# A nanobody against a UPF0235 protein, mutation by mutation

The starting design was a 122-residue nanobody modelled against the UPF0235 protein DTL42_04185 from Pirellulaceae. Nothing was measured in a lab: every structure and outcome here is a computer prediction.

Target: MNVNVQPHPLGCVLEIKAQPGARKTELRGLQAGSLKVCVTEVAEKGKANKAIVNFLRKTWKLRGSQLEILSGETSSQKKLLIRNVSPEALVELLIASGVTES

Starting design: EVQLVESGGGLVQPGGSLTLSCAASGFISRILVTAWYRQAPGKKRELVAGIASSGFTFYADSVKGRFTISRDNAKNSVYLQMNSLRAEDTAVYYCAAYLKLTGRRITVYVYWGQGTLVTVSS

This is the structural model for those sequences.
């Protein structure tokens, strides 16, 4: 399992590959070290991003203030800041979420 | 390299209990998470429960309240206490160890045991 997670002074940064307009909201494993995140919301400005953040917040039982899209707001390839979560703790959350090699 | 040996599988009636063991050997100091997975015939392998080196535990929704994962560091072993067993719990149960490797980005290798069969049948 190879995941692009970098330490950050406030927590960690996770690379995401977003798939808006999917049939259901789910995690679809890893692609080239990025976490694949599917949401049903379309790629209209802000809708898919809000859905991704909300889905991950609920899945990992985090506070809304802990998650922020740092880059790739208009791109399928995004960097997500996760506050108060170490890189190791994030890997634990990924495993707990059933994320496996794709 | 890590080697995992599961034990404790068997035949049990619905409502019964079993305890599964996973004994680890080799480079066990780098284990970040030990987890139990199961695979029923014709189905994909699914996560059951896990325990992190930090003590953090997690469970699939289908087993919450019935299964408990624990660790004995002196014996390098992880246990899955399975209570209130149901027919749908019938599967081969696999132990997996996730090892964190040093590097610029997080790389996690997974080592698997051979599996232990649990059959829940009257």
């Amino acid at each position: 399992m190879n995941v692009n997670v970098q330490p950050h002074p406030l927590g960690c940064v996770l690379e995401i590959k977003a798939q808006p307009g999917a049939r259901k909201t789910e995690l679809r494993g890893l692609q080239a070290g990025s976490l694949k995140v599917c949401v049903t919301e379309v790629a209209e400005k802000g809708k898919a991003n809000k859905a991704i953040v909300n889905f991950l917040r609920k899945t990992w039982k985090l506070r809304g203030s802990q998650l922020e899209i740092l880059s790739g707001e208009t791109s399928s390839q995004k960097k997500l800041l996760i506050r108060n979560v170490s890189p190791e703790a994030l890997v634990e959350l990924l495993i707990a979420s059933g994320v496996t090699e794709s | 390299e890590v080697q995992l040996v599961e034990s404790g599988g068997g035949l049990v009636q619905p409502g019964g209990s079993l305890t599964l063991s996973c004994a680890a050997s080799g480079f066990i100091s780098r284990i970040l998470v030990t987890a139990w997975y199961r695979q029923a015939p014709g189905k994909k392998r699914e996560l059951v429960a896990g325990i992190a080196s930090s003590g953090f535990t997690f469970y699939a929704d289908s087993v919450k309240g019935r299964f408990t994962i624990s660790r004995d560091n002196a014996k390098n072993s992880v246990y899955l206490q399975m209570n209130s067993l149901r027919a749908e719990d019938t599967a081969v149960y696999y132990c997996a160890a996730y090892l964190k490797l040093t590097g610029r980005r997080i790389t996690v290798y997974v080592y698997w045991g051979q599996g232990t069969l649990v059959t829940v049948s009257s």

Numbering runs sequentially along each chain, with no antibody scheme. The binder sat mainly on one target helix. Its CDR1 residues Leu32 and Val33 covered the target's Val91, Glu92 and Ile95. From CDR2, Ala52 met Glu92 while Phe58 lay against Ile95 and Ala96. Framework Leu47 also touched Ala96.

In CDR3, Tyr98 leaned on the target's Ile95 and Lys100 formed a salt bridge with its Glu88. The same loop hydrogen-bonded to the target's N-terminal stretch through Arg105, Ile106 and Val108.

Each candidate was compared with the baseline, the best design up to that point.

## Candidate 1: S54I

Following S54I, the target was predicted to be bound far worse than by the starting design. Ser54 in CDR2 had only grazed the target's Glu92. With a larger, nonpolar isoleucine there, the binder could not be placed reliably, and that faint contact does not explain why. The mutation was dropped.

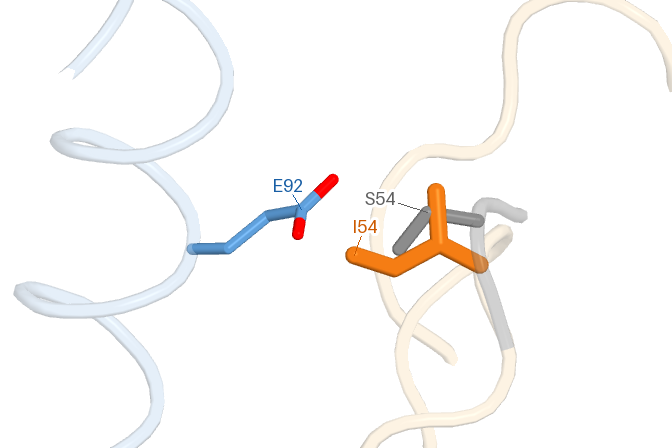
S54I beside the target's Glu92, with the old side chain gray, the new one orange and target residues blue. Throughout, dashed lines are the polar contacts of just the one model drawn; the description keeps to bonds found in a majority of the models.

## Candidate 2: F58Y and I106L

When F58Y and I106L were applied, modelled binding weakened sharply, and the pair was set aside. The binder's Phe58 had covered the target's Ile95 and Ala96, while Ile106 had nestled against the target's Val3, Pro87 and Val91. One mutation added a hydroxyl and the other moved a side-chain branch, but no dependable structure emerged to show their effects.

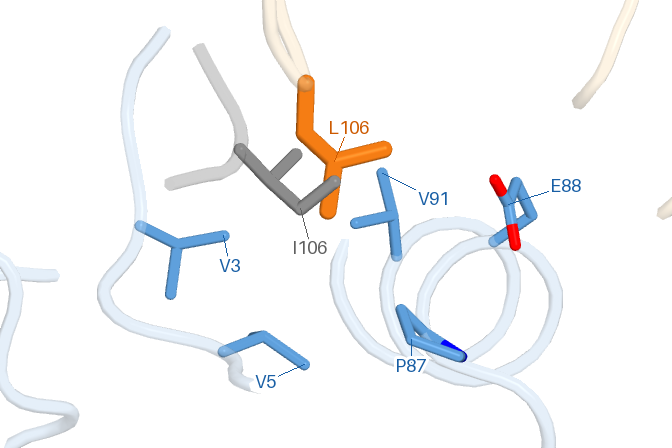
I106L among the target's Val3, Val5, Pro87, Glu88 and Val91.

## Candidate 3: T57I and I106L

For the T57I and I106L variant, predicted binding was stronger than the baseline's. The binder's Leu106 stayed against the target's Pro87 and Val91 but gave up Val3, backbone hydrogen bond included. Position 57 made no lasting contact before or after, yet neighbouring Phe56 now reached the target's Glu92 and Ala96. Isoleucine may have helped arrange CDR2, though neither mutation was tested alone. Both entered the baseline.

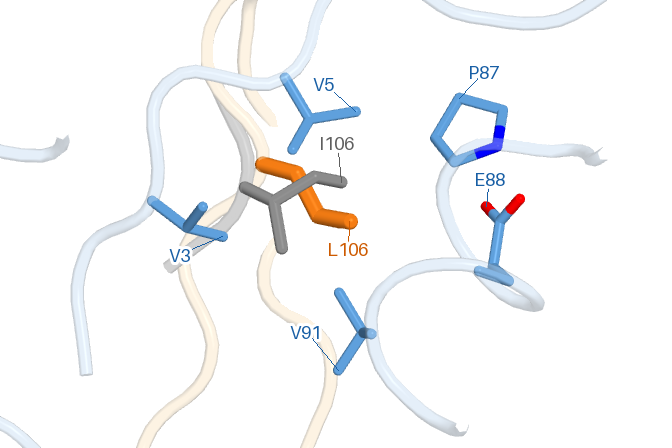
I106L with the target's Val3, Val5, Pro87, Glu88 and Val91.

## Candidate 4: Y98P

Given Y98P, expected binding was diminished, so the tyrosine stayed. Proline in CDR3 still touched the target's Ile95 and added Val91, but the binder moved. Its Thr34 and Tyr37 found new contacts, while Leu32, Val33 and Ala52 lost theirs with the target's Val91, Ile95 and Glu92, respectively. Losing the broad aromatic ring, or constraining the backbone, may have unsettled the fit.

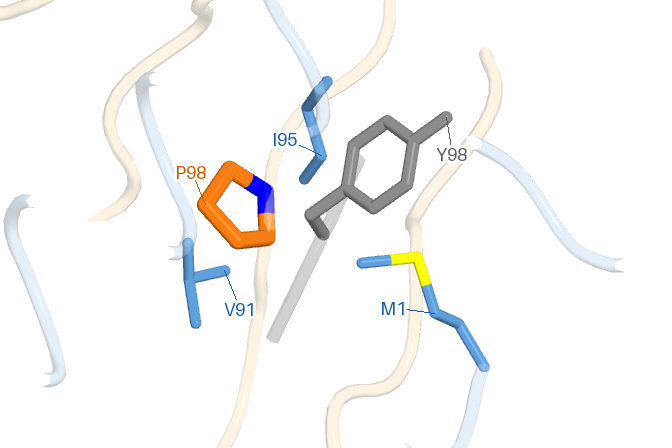
Y98P near the target's Met1, Val91 and Ile95.

## Candidate 5: F56Y and F58L

Following F56Y and F58L, computed binding fell far below the baseline's, and neither was kept. The two CDR2 phenylalanines had together covered the target's Glu92, Ile95 and Ala96. The variant found no convincing position, perhaps because this patch suits large rings without polar groups.

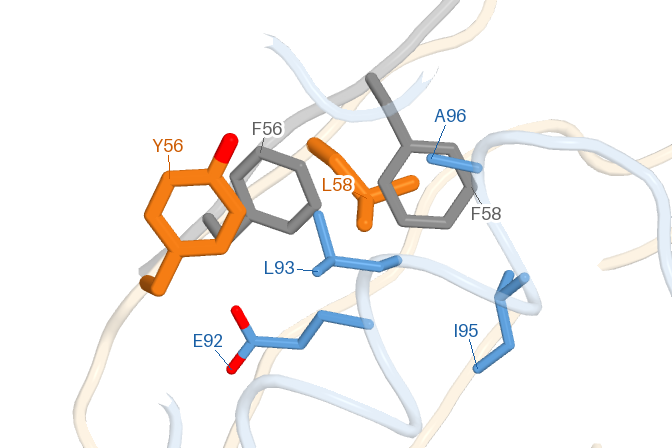
F56Y and F58L beside the target's Glu92, Leu93, Ile95 and Ala96.

## Candidate 6: S54L and T107A

With S54L and T107A applied, the predicted hold on the target weakened greatly. In the baseline, Ser54 hydrogen-bonded to the target's Glu92, and Thr107 in CDR3 brushed the target's Met1 and Asn2. Both mutations removed a hydroxyl, but the resulting complex was too uncertain to assign a cause. Both were discarded.

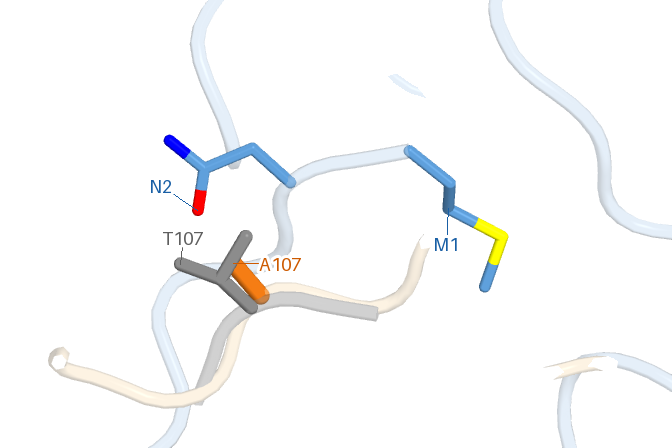
T107A next to the target's Met1 and Asn2.

## Candidate 7: Y98I and T107Q

The Y98I and T107Q variant had weaker modelled binding than the baseline and was not retained. In CDR3, Ile98 still met the target's Ile95, the longer Gln107 settled against its Asn2, and Leu106 reached its Val5. The added contacts did not bring an advantage, possibly because isoleucine covers Ile95 less well than a tyrosine ring does.

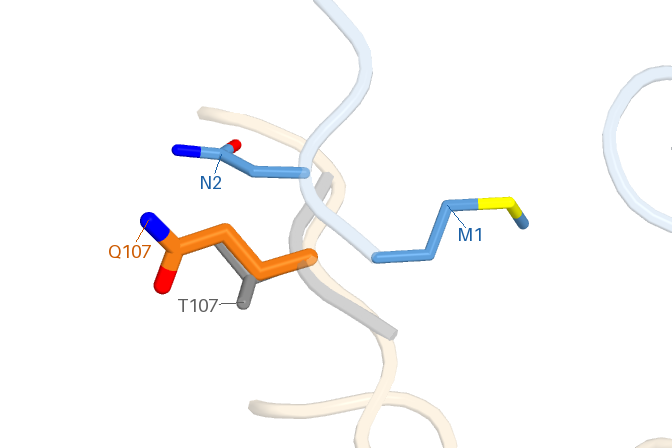
T107Q next to the target's Met1 and Asn2.

## Candidate 8: F58E and Y98W

Given F58E and Y98W, binding was expected to be much poorer, leaving the baseline unchanged. Both original binder rings had rested on the target's Ile95, and the variant could not be positioned with confidence. Burying a charged glutamate on a nonpolar patch would be costly, although the bulkier tryptophan could also have contributed.

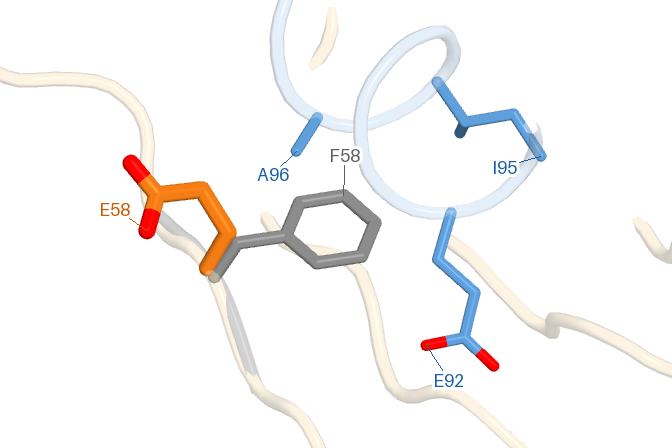
F58E laid onto the earlier design's pose, near the target's Glu92, Ile95 and Ala96.

## Candidate 9: F56A and V108D

Following F56A and V108D, predicted binding was far worse, with no trustworthy placement, and the pair was dropped. Alanine removed the binder ring that had lain on the target's Glu92 and Ala96. Aspartate put a charge where Val108 had touched the target's Val91 and made a backbone hydrogen bond to its Met1. Either loss of hydrophobic surface could have mattered.

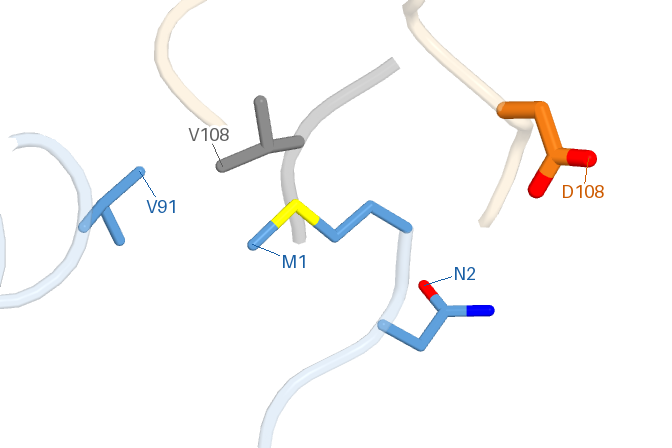
V108D laid onto the earlier design's pose, near the target's Met1, Asn2 and Val91.

## Candidate 10: L32I and T107S

When L32I and T107S were introduced, computed binding weakened, so neither was carried forward. In CDR1, Leu32 had spanned the target's Glu88 and Val91, whereas isoleucine, which branches nearer the backbone, reached only Val91. The binder's Ser107 gained a hydrogen bond to the target's Asn2, apparently too little to compensate.

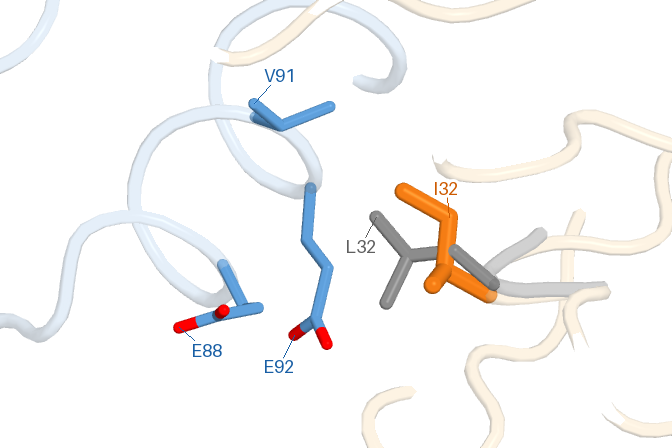
L32I beside the target's Glu88, Val91 and Glu92.

## Candidate 11: F58Y and Y98F

For the F58Y and Y98F variant, predicted binding was weaker, and the baseline stood. Phe98 still touched the target's Ile95, but the binder settled differently, with Tyr58 leaving Ile95 to lie on the target's Thr59, Ala96 and Ser97. Among other exchanges, the target's Glu92 gained a hydrogen bond from Ser53 and lost contact with Phe56. These mixed changes point to no single cause.

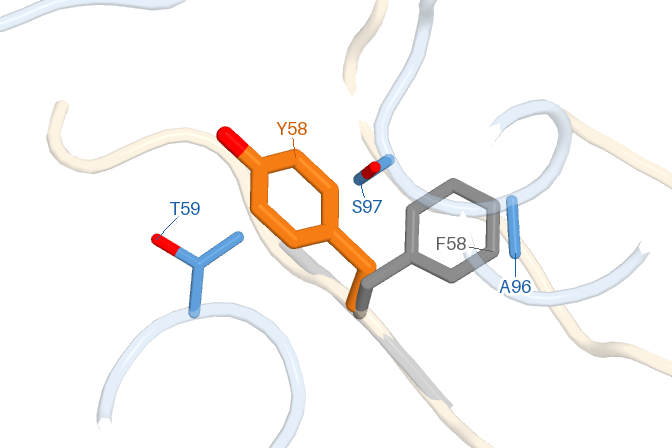
F58Y with the target's Thr59, Ala96 and Ser97, the old binder laid onto the new pose.

## Candidate 12: F58V and Y98F

Given F58V and Y98F, expected binding was greatly diminished, and both were discarded. The original residues had shared the target's Ile95, but this variant had no reliable arrangement. It differed from the previous candidate only at binder position 58, which suggests that a small valine replaces the ring there less well than tyrosine does.

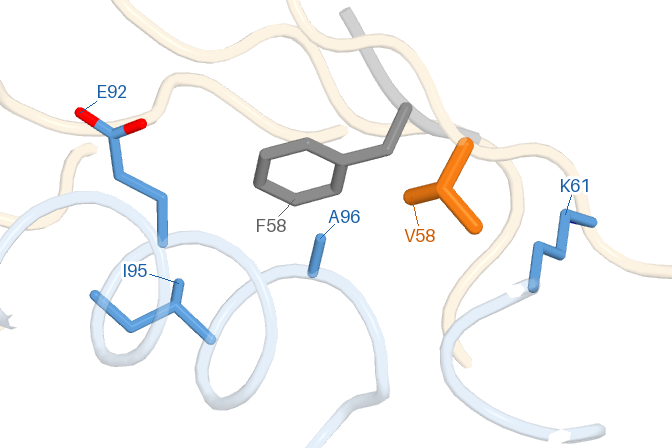
F58V near the target's Lys61, Glu92, Ile95 and Ala96.

## Candidate 13: S54I

Following S54I, the target was predicted to be bound better than by the baseline, and the mutation was kept. Serine had hydrogen-bonded to the target's Glu92. Isoleucine made a backbone hydrogen bond to that residue and laid its side chain against both Glu92 and Ala89, plausibly burying more of the helix.

The binder also repositioned. Its Val33 reached the target's Ala96, Leu47 moved from Ala96 to Ser97, and Ser53 gained a backbone hydrogen bond to Glu92, while Leu32 and Ala52 left Val91 and Glu92, respectively. The same mutation had fared very badly in candidate 1, so its effect depended on T57I, I106L or both.

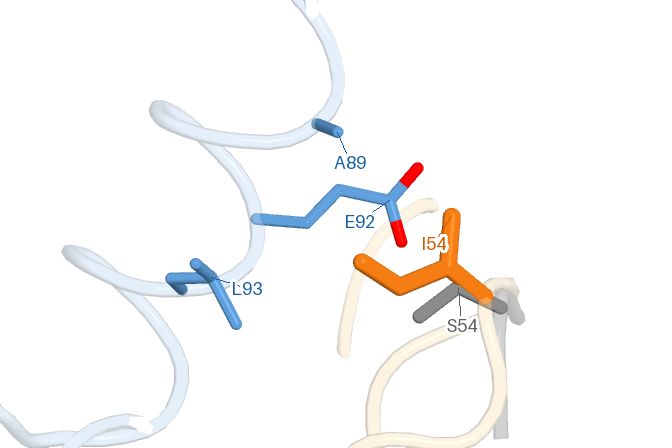
S54I with the target's Ala89, Glu92 and Leu93, the old binder laid onto the new pose.

## Candidate 14: G50Y and I57M

When G50Y and I57M were applied, modelled binding weakened drastically, and neither was retained. In CDR2, Gly50 had skimmed the target's Ala96, and Ile57 had a backbone hydrogen bond to the target's Lys61. A tyrosine may not fit in glycine's place, but without a credible structure, methionine's part remains open.

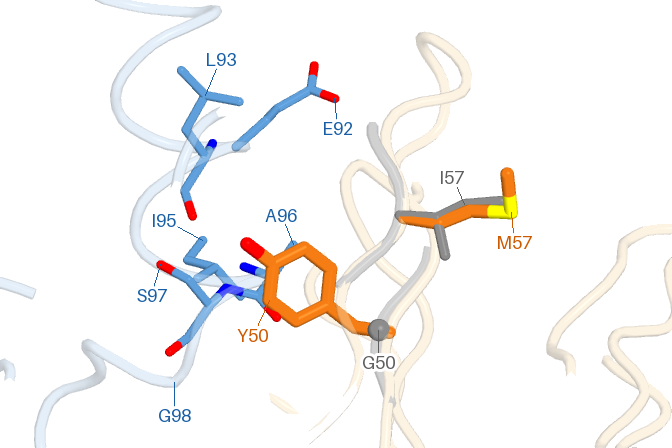
G50Y and I57M laid onto the earlier design's pose, near the target's Glu92, Leu93 and Ile95 through Gly98.

## Candidate 15: L32K and Y109E

The L32K and Y109E variant had stronger predicted binding and became the baseline. Like the leucine before it, the binder's Lys32 rested against the target's Glu92. Position 109 in CDR3 had no consistent contact in either form. A positive charge may suit that acidic neighbour, but no salt bridge appeared, and the contacts do not reveal which mutation helped.

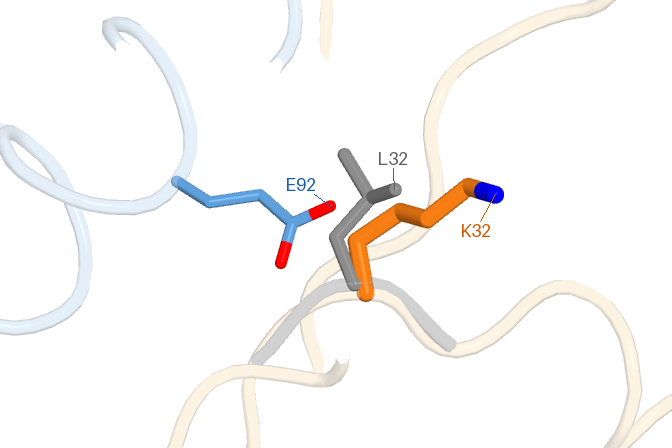
L32K beside the target's Glu92.

## Candidate 16: F56L

Given F56L, binding was expected to fall steeply, so the phenylalanine stayed. By now the binder's Phe56 bridged two target segments, touching Thr59, Trp60 and Lys61 on one and Leu93 and Ala96 on the other. With leucine, the binder's placement became uncertain. Hydrophobicity alone was apparently not enough without the ring's size and flat shape.

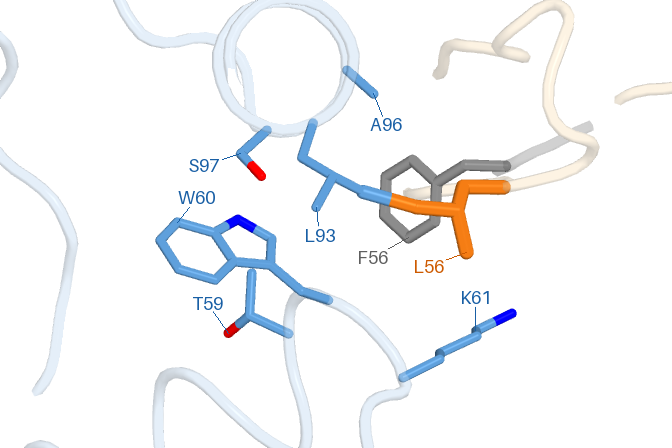
F56L among the target's Thr59, Trp60, Lys61, Leu93, Ala96 and Ser97.

## The best design

Candidate 15 ranked highest, carrying L32K, S54I, T57I, I106L and Y109E. Its interface was modelled with confidence, and its predicted binding was far better than the starting design's.

Final design: EVQLVESGGGLVQPGGSLTLSCAASGFISRIKVTAWYRQAPGKKRELVAGIASIGFIFYADSVKGRFTISRDNAKNSVYLQMNSLRAEDTAVYYCAAYLKLTGRRLTVEVYWGQGTLVTVSS

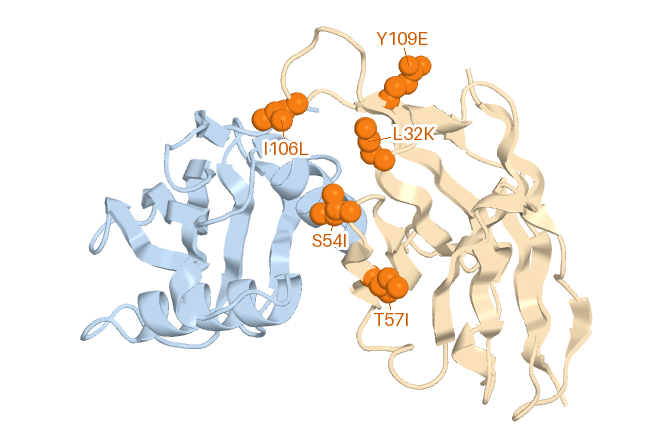
The whole final complex, with the target pale blue, the binder pale orange and side chains that differ from the start as orange spheres.

## What this target wants from a binder

The predictions favor hydrophobic cover along the target's helix from Pro87 to Ser97. Aromatic binder residues carry much of it: Phe56 between that helix and the target's Thr59 to Lys61, Phe58 over the target's Thr59, Ala96 and Ser97, and Tyr98 on its Ile95 and Thr100. The binder's aliphatic Val33, Leu47, Leu106 and Val108 extend the cover.

Around the target's Glu92, they favor a mix of binder chemistry: hydrogen bonds from Ser53, isoleucine at 54 once Ile57 and Leu106 are present, and lysine at 32, tested only alongside Glu109.

They argue against shrinking the binder's Phe56 or putting proline at 98. Every candidate that replaced Phe58, Tyr98 or Thr107, enlarged Gly50 or put a charge at 108 also ranked lower, though nearly all of that evidence came from paired mutations.